# Minibinder substitutions against a bacterial hydroxylase

The target is a bacterial hydroxylase, or possibly one domain of it.

Target sequence: MQVPEHTIHYLEIVTPDVAAVRELYEQAYGWRFRPEPALGNAVVAELSNGSRCGIRAPLRDTEAPTVRTYLRVADLDQAAQRAQQLGAQLAIDRMELGAHGTIAIFQIGGIEQGLWQLPR

Starting binder: SSSSRRIRRAARLARAIREVDEELTEASREYLERIERLEEEGGDEEEVEAASRSVSMMLLFIMVHDPAAGRRILAVLRAD

Predicted structure:
């Protein structure tokens, strides 16, 4: 099952305490997380609406805890170009994730917004 | 042979990141060390793919958020 285009496909939770956040989400919401090394060594839960949530540790000590969302897009290059034309800066213009698809990340207004093209 | 080349590339990049970036968390250092050991120990196709993607993601993230560190890593890779 896939979420509609331009709705949230993936929630990326970056936290110094992965175990505590995971335990809260499992107990409060019944989400079930499994290891997914290819997504930044995250633990990932598949949600009932077809979106996913990943929890990972920071890469660097200076990486602030955050929740980043990724919008499903049908055409990643077109969506990223559209965002740039509308004033965003591309932080990552294209990153292949193999069987998981392809992503981009843009910055605008002090936030980072992801785009996710699922495999065909 | 294709897997061997990807393992060597991933291990080389992992080593460069770990040696250069002083701000890595302990979790990141441990993961990079595990990737470096894949070169010696081998890994199945899924492990190699995950390692290759992960080190590439790490480098891109570093280049975006700390370009100076990213440039230092790239300089190490070019110097060999």
């Amino acid at each position: 099952m896939q979420v509609p285009e331009h709705t949230i496909h993936y929630l990326e939770i970056v936290t110094p305490d992965v175990a505590a956040v995971r335990e809260l989400y499992e107990q409060a919401y019944g989400w079930r997380f499994r290891p997914e090394p290819a997504l930044g060594n995250a633990v990932v839960a598949e949600l009932s609406n077809g979106s996913r949530c990943g929890i990972r540790a920071p890469l660097r000590d200076t990486e602030a805890p955050t929740v980043r969302t990724y919008l499903r897009v049908a055409d990643l290059d077109q969506a990223a170009q559209r965002a740039q034309q509308l004033g965003a800066q591309l932080a990552i213009d294209r990153m292949e994730l193999g069987a998981h698809g392809t992503i981009a990340i843009f910055q605008i207004g002090g936030i980072e917004q992801g785009l996710w093209q699922l495999p065909r | 042979s294709s897997s061997s080349r990807r393992i060597r590339r991933a291990a080389r990049l992992a080593r460069a990141i770990r040696e250069v970036d002083e701000e890595l968390t302990e979790a990141s250092r441990e993961y990079l060390e595990r990737i470096e050991r894949l070169e010696e120990e081998g890994g199945d196709e899924e492990e190699v793919e995950a390692a290759s993607r992960s080190v590439s993601m790490m480098l891109l993230f570093i280049m975006v958020h700390d370009p100076a560190a990213g440039r230092r890593i790239l300089a190490v890779l070019r110097a060999d």

All structures and binding changes described here are computed predictions, not measurements.

## 1. F61H

Q: If you try F61H in the binder, what would you anticipate for binding?

A: A predicted decline. Phe61, in the binder's third helix, packs against the target's Leu59 and Glu63, while histidine reaches only Leu59. A smaller, more polar ring probably suits this partly hydrophobic surface less well. The starting design remains the incumbent, our best so far.

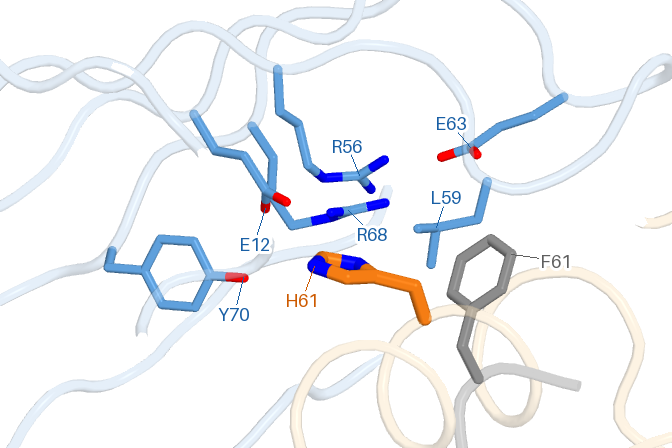
F61H near target Leu59, Glu63 and Arg68, with the old side chain gray, the new one orange and target residues blue. Here and below, any dashes link polar atoms that lie close in one sampled model; a bond that most other predictions lack is treated as absent in the text.

## 2. R53I

Q: How should the R53I mutant rank against the incumbent?

A: Far above it in predicted binding. Arg53, also in helix 3, hydrogen-bonds to the backbone of target Glu96 and rests on Leu97. Isoleucine gives up that bond but touches Ala38 as well as Leu97. These nonpolar neighbors apparently prefer a compact hydrocarbon to a long, charged side chain. R53I is carried forward.

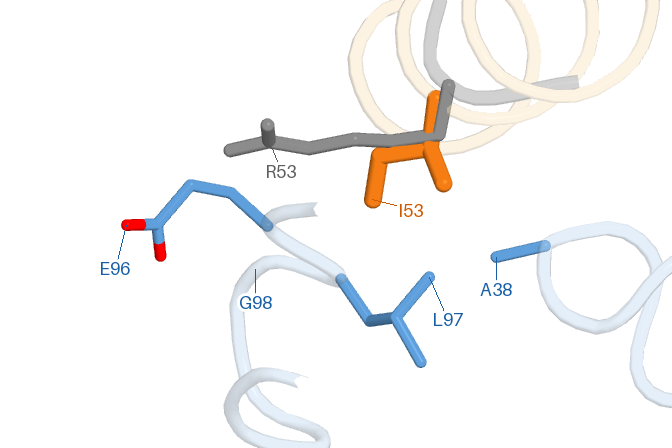
R53I with target Ala38, Glu96 and Leu97.

## 3. D21Q+S54I+H65Y

Q: Does D21Q+S54I+H65Y make a better binder?

A: No, it is predicted to be far worse, and the mutant cannot be placed reliably on the target. In the incumbent, loop residue Asp21 forms a salt bridge with target Arg60. On helix 3, Ser54 hydrogen-bonds to the target's Pro37 backbone and His65 to its Glu112. The substitutions remove a charge, remove a hydroxyl and enlarge a ring, respectively. Any could be responsible, and none is kept.

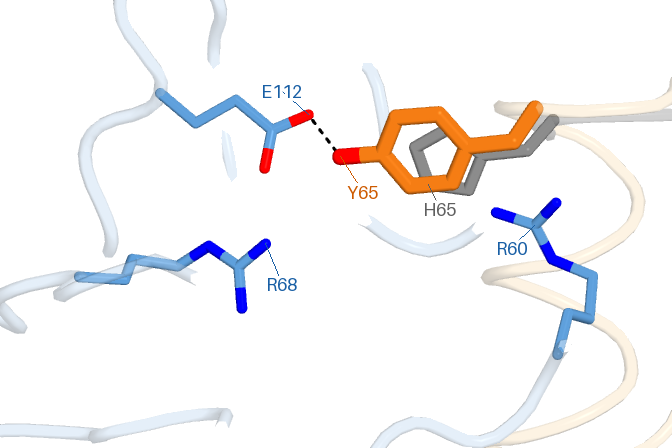
H65Y with target Arg60, Arg68 and Glu112.

## 4. S28T+Y31F+M57F

Q: What would you expect S28T+Y31F+M57F to do to binding strength, if anything?

A: Strengthen it, according to the prediction. In helix 2, Thr28 keeps serine's packing and hydrogen bond with target Leu59 and adds a bond to the Pro58 backbone. Phe31 lies against target Pro37 and Asn41 just as tyrosine does. In helix 3, Phe57 contacts target Leu59, whereas methionine contacts Met95.

A snugger fit around that leucine may explain the gain, though no substitution can be credited alone. All three join the incumbent.

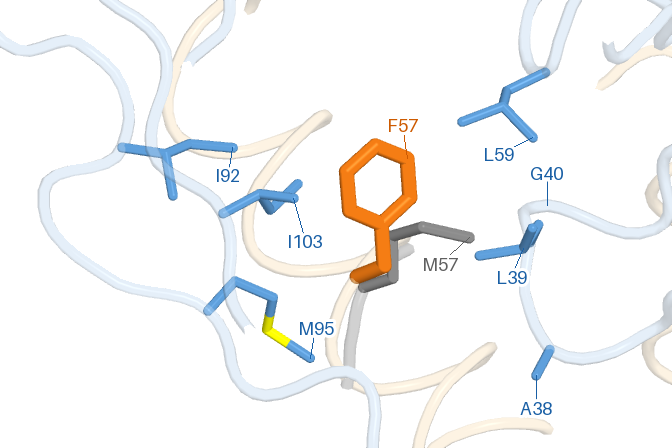
M57F with target Leu59, Ile92 and Met95.

## 5. E23D

Q: Is E23D a gain, a loss or neutral for binding?

A: Neutral, as modelled. Glu23, in a binder loop, packs on target Arg60 and makes a backbone-to-backbone hydrogen bond with Asp61, whose negative charge sits close to its own. The shorter aspartate keeps the packing and the bond, and forms a salt bridge with Arg60. That attractive-looking pair brings no clear benefit, so Glu23 stays.

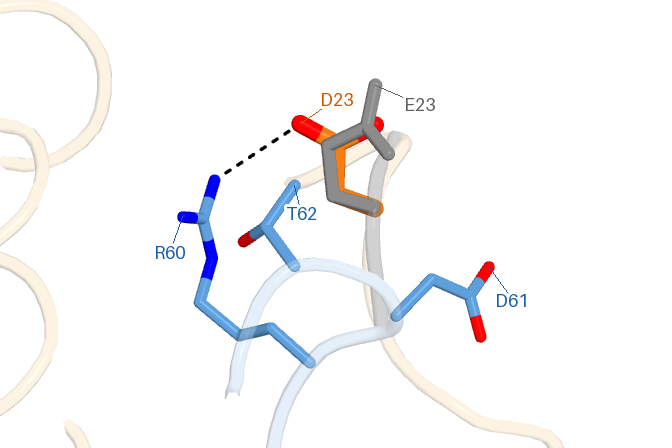
E23D with target Arg60, Asp61 and Thr62.

## 6. T25M+F31H

Q: Suppose T25M+F31H is introduced. What happens to binding?

A: It is predicted to weaken sharply. The binder's Thr25 lies along the target loop from Pro58 to Asp61. Methionine preserves the packing and the main-chain bond with Leu59, but has no hydroxyl to offer the Pro58 backbone. His31 keeps target Asn41 and loses Pro37.

The rest of the interface shifts too: binder Ala50 leaves target Pro37 and Ala38, Phe57 picks up Gly40 and Arg56, and Phe61 trades Glu63 for Ile105. The missing hydroxyl is a plausible cause, but His31 may contribute. Both substitutions are dropped.

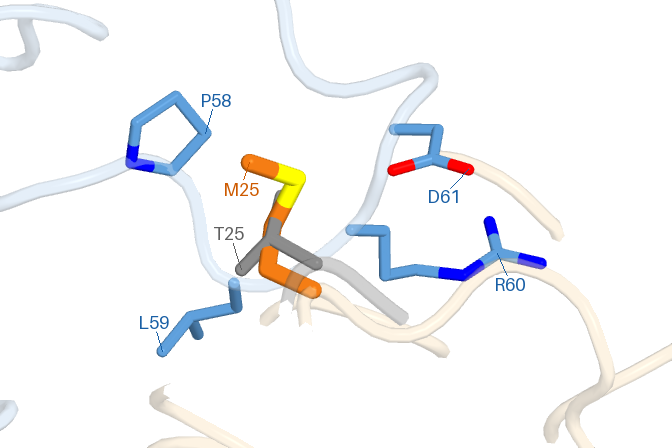
T25M beside target Pro58, Leu59, Arg60 and Asp61.

## 7. T25I

Q: What outcome would you anticipate from T25I?

A: A steep predicted decline, with no trustworthy bound arrangement. Isoleucine shares threonine's branched shape but has an ethyl group in place of the hydroxyl, so it cannot hydrogen-bond to the target's Pro58 backbone. With nothing else changed, this suggests that the loop wants a small hydrogen-bond donor here, although extra bulk could also hurt. Thr25 stays.

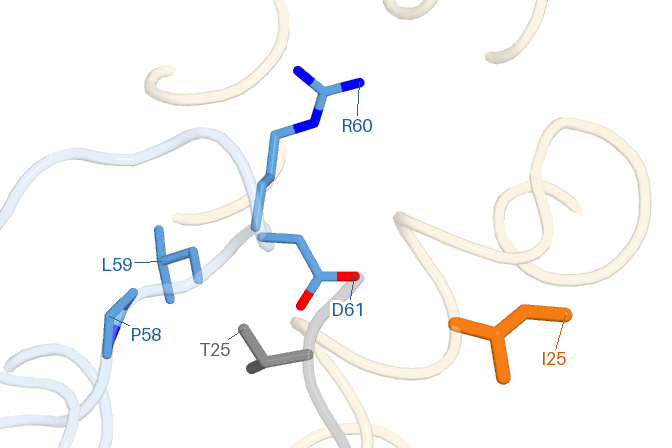
T25I laid onto the earlier design's pose, beside target Pro58, Leu59, Arg60 and Asp61.

## 8. L60K

Q: Where should L60K rank against the incumbent?

A: About level in predicted binding. The binder's Leu60, on helix 3, leans on target Ile92 and Met95, and lysine does the same. Its hydrocarbon stem can presumably stand in for leucine while the charged tip stays in water. The incumbent is unchanged.

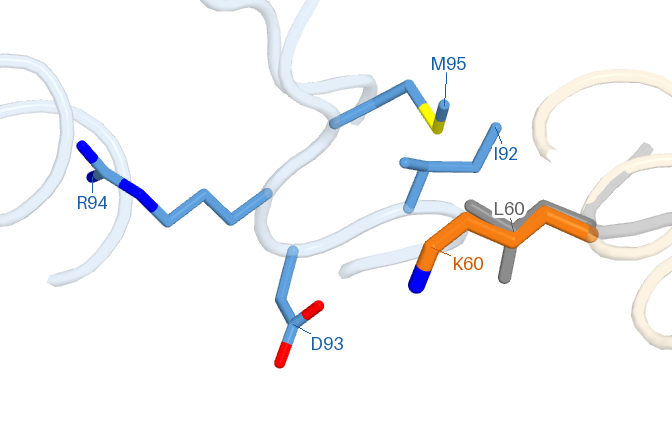
L60K with target Ile92, Arg94 and Met95.

## 9. E23G+F31R+I62F

Q: Is the binder any better with E23G+F31R+I62F?

A: No, the prediction makes it much worse. Gly23 retains the backbone bond with target Asp61 but has no side chain to lay against Arg60. Arg31 stays on target Asn41, leaves Pro37 and hydrogen-bonds to the Gly40 backbone. In helix 3, Phe62 packs on target Arg60, which isoleucine only grazes.

A floppier loop or the loss of the ring at position 31 might outweigh the new contacts, but the effects cannot be separated. None is adopted.

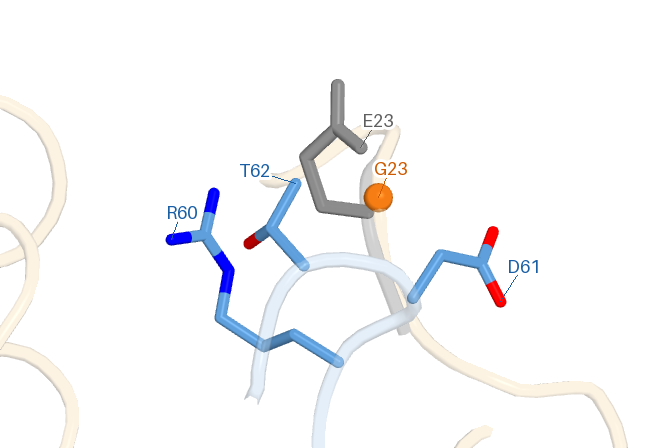
E23G with target Arg60, Asp61 and Thr62.

## 10. F31Y+S54Q

Q: What, if anything, would you expect F31Y+S54Q to do to binding?

A: Next to nothing, by the prediction. Tyr31 touches target Asn41 but not Pro37, and Gln54 exchanges serine's hydrogen bond to the target's Pro37 backbone for packing against Gly40. Neither Pro37 contact seems essential, unless the new packing compensates. The incumbent keeps Phe31 and Ser54.

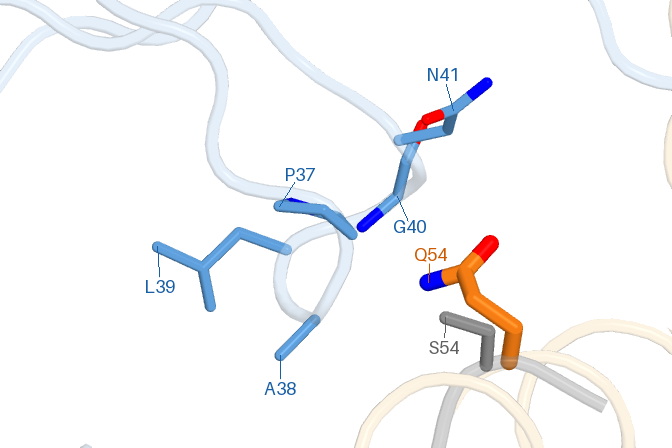
S54Q with target Pro37, Gly40 and Asn41.

## 11. E23A+I53M+S54P

Q: Would you label E23A+I53M+S54P a gain, a loss or neutral?

A: A large predicted loss. Ala23 still contacts target Arg60 and Asp61, and Met53 still contacts Ala38 and Leu97. Pro54 loses the bond to target Pro37 and settles against Ala38, which binder Ala50 no longer reaches.

The previous mutant tolerates losing that bond, so contacts alone explain little. Proline lacks the backbone hydrogen a helix needs and may distort helix 3, though it is not tested alone. The incumbent stands.

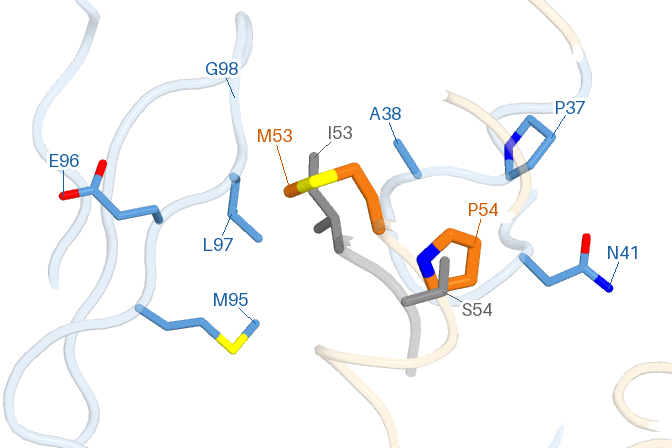
I53M+S54P with target Pro37, Ala38 and Leu97.

## 12. E23R+V64A

Q: Suppose the binder carries E23R+V64A. How does binding respond?

A: It is predicted to improve. Arg23 keeps the packing on target Arg60 and the backbone bond with Asp61. It also lies against Asp61 and forms a salt bridge with it, replacing a meeting of like charges. Ala64, on helix 3, touches target Ala91 as valine does. Elsewhere, binder His65 gains packing on target Glu112, and Thr25 loses its contact with Asp61.

The charge reversal is an appealing explanation, but the smaller residue at 64 might also let the helix sit better. Both substitutions are carried forward.

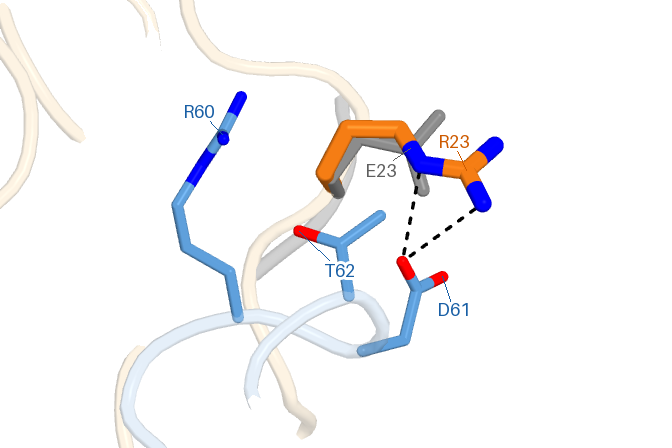
E23R with target Arg60, Asp61 and Thr62.

## 13. T25R+F31S+I53F

Q: If you try T25R+F31S+I53F, what would you anticipate?

A: A severe predicted decline, with no dependable placement on the target. Arg25 removes the hydroxyl that, in this incumbent, bonds to the backbone of target Pro58 and Leu59. Ser31 removes the ring covering target Pro37 and Asn41, and Phe53 brings extra bulk to the site at Ala38 and Leu97. Given T25I, losing the threonine could be enough, but the others may add to the damage. All are discarded.

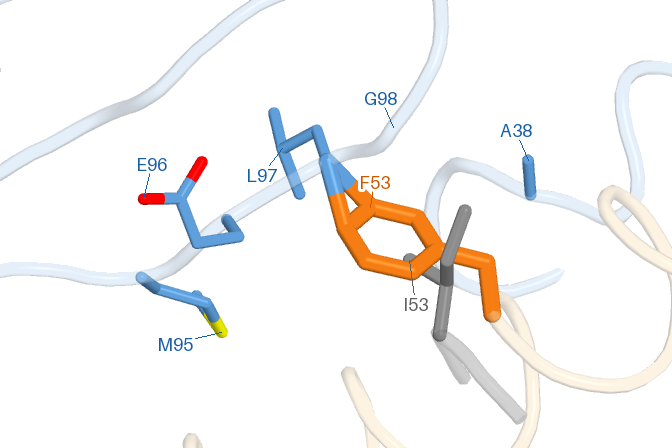
I53F with target Ala38, Met95 and Leu97.

## 14. L60K+L77V

Q: How should L60K+L77V rank against the incumbent?

A: Roughly level in modelled binding. Lys60 maintains leucine's contacts with target Ile92 and Met95 and adds a hydrogen bond to the Arg94 backbone. Position 77, in helix 4, has no lasting target contact as either leucine or valine. Binder Thr25 also loses its packing on target Leu59. The extra bond yields no net advantage, and neither substitution is kept.

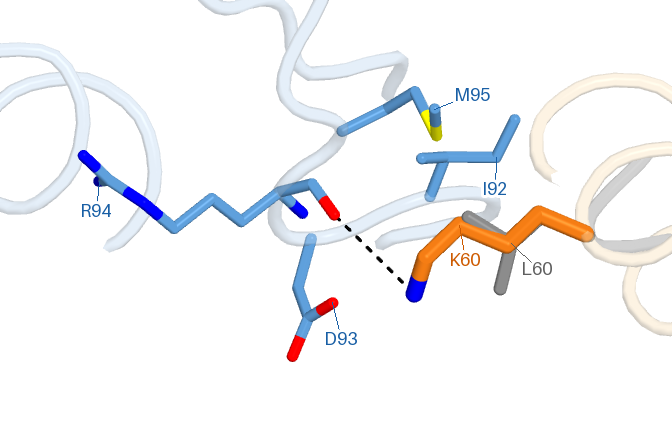
L60K with target Ile92, Asp93, Arg94 and Met95.

## 15. A50D

Q: Does A50D make this a better binder?

A: No, it is predicted to be about the same. Ala50, on helix 3, touches target Pro37 and Ala38, while aspartate touches only Pro37. Binder Phe57 gains target Gly40, and Ser56 loses Met95. Position 50 may be exposed enough to carry a charge without penalty. Alanine stays.

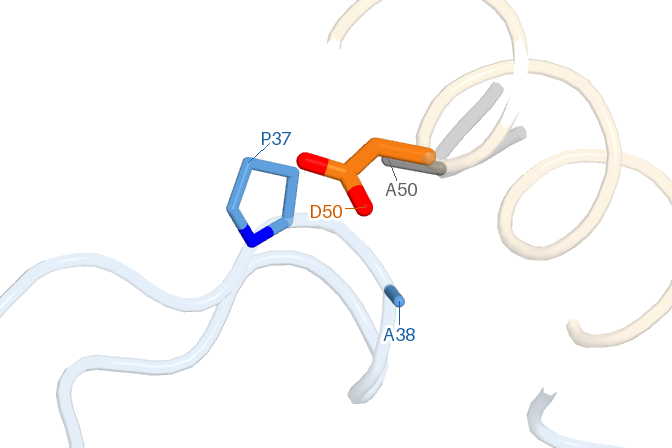
A50D with target Pro37 and Ala38.

## 16. L60K

Q: What would you expect L60K alone to do in the present incumbent?

A: Very little to predicted binding. Like leucine, lysine packs against target Ile92 and Met95, this time without the bond to Arg94. That bond looks incidental, and the site seems content with either side chain. Leu60 is retained.

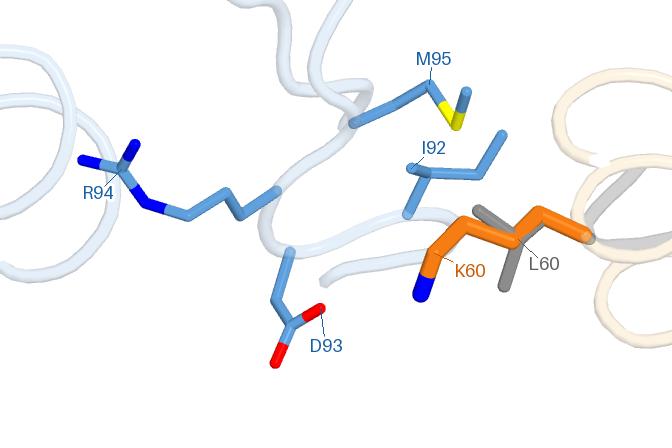
L60K beside the target stretch from Ile92 to Met95.

## 17. F61M

Q: Is F61M a gain, a loss or neutral?

A: Neutral in the prediction. Phe61 now touches target Leu59, Glu63 and Arg68. Methionine keeps Leu59 and swaps the others for Ile92. Meanwhile binder Phe57 moves from target Leu59 to Gly40, and Ser54 loses its bond to Pro37.

Both histidine and methionine give up Glu63, yet only histidine lowers predicted binding, albeit in an earlier design. Nonpolar character therefore seems to matter more than a ring or that contact. Phe61 stays.

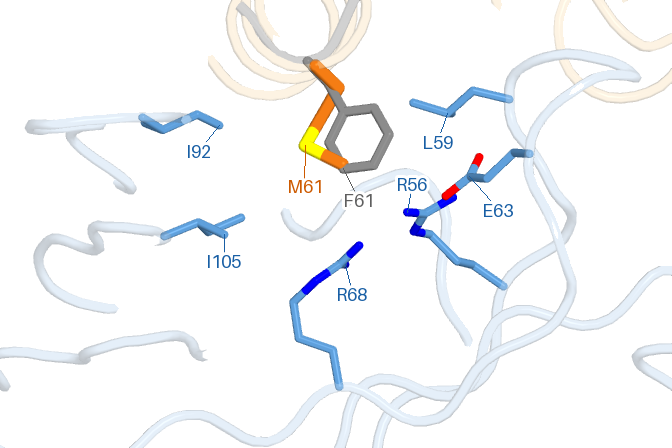
F61M with target Leu59, Glu63, Arg68 and Ile92.

## The final design

The best design is the mutant from trial 12, carrying E23R+S28T+Y31F+R53I+M57F+V64A. Its modelled interface is confident, and it is predicted to bind far better than the starting design.

Final sequence: SSSSRRIRRAARLARAIREVDERLTEATREFLERIERLEEEGGDEEEVEAASISVSFMLLFIMAHDPAAGRRILAVLRAD

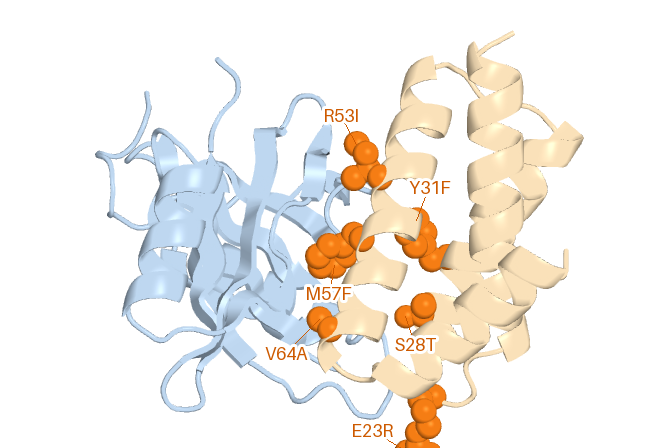
The whole final complex, with the target pale blue, the binder pale orange and side chains that differ from the start as orange spheres.

## What this target wants

The predictions favor a close hold on the target loop from Pro58 to Asp61. Binder Thr25 and Thr28 hydrogen-bond to its backbone, while Phe57, Met58 and Phe61 gather around its Leu59. Position 25 does best with threonine, and 61 with a large nonpolar side chain. Binder Asp21 and Asp66 pair with target Arg60, and Arg23 pairs with Asp61, though none of these charges is tested alone.

Along helix 3, the clearest predicted gain comes from a compact hydrophobic residue at 53, against target Ala38 and Leu97. Position 50 tolerates aspartate and 60 tolerates lysine. In helix 2, phenylalanine or tyrosine at 31 suits the surface around target Asn41.

The predictions argue against replacing Thr25 with a larger side chain, or putting arginine at 53 or histidine at 61. Proline at 54, glycine or alanine at 23, and histidine, arginine or serine at 31 also deserve caution, although these appear only alongside other substitutions.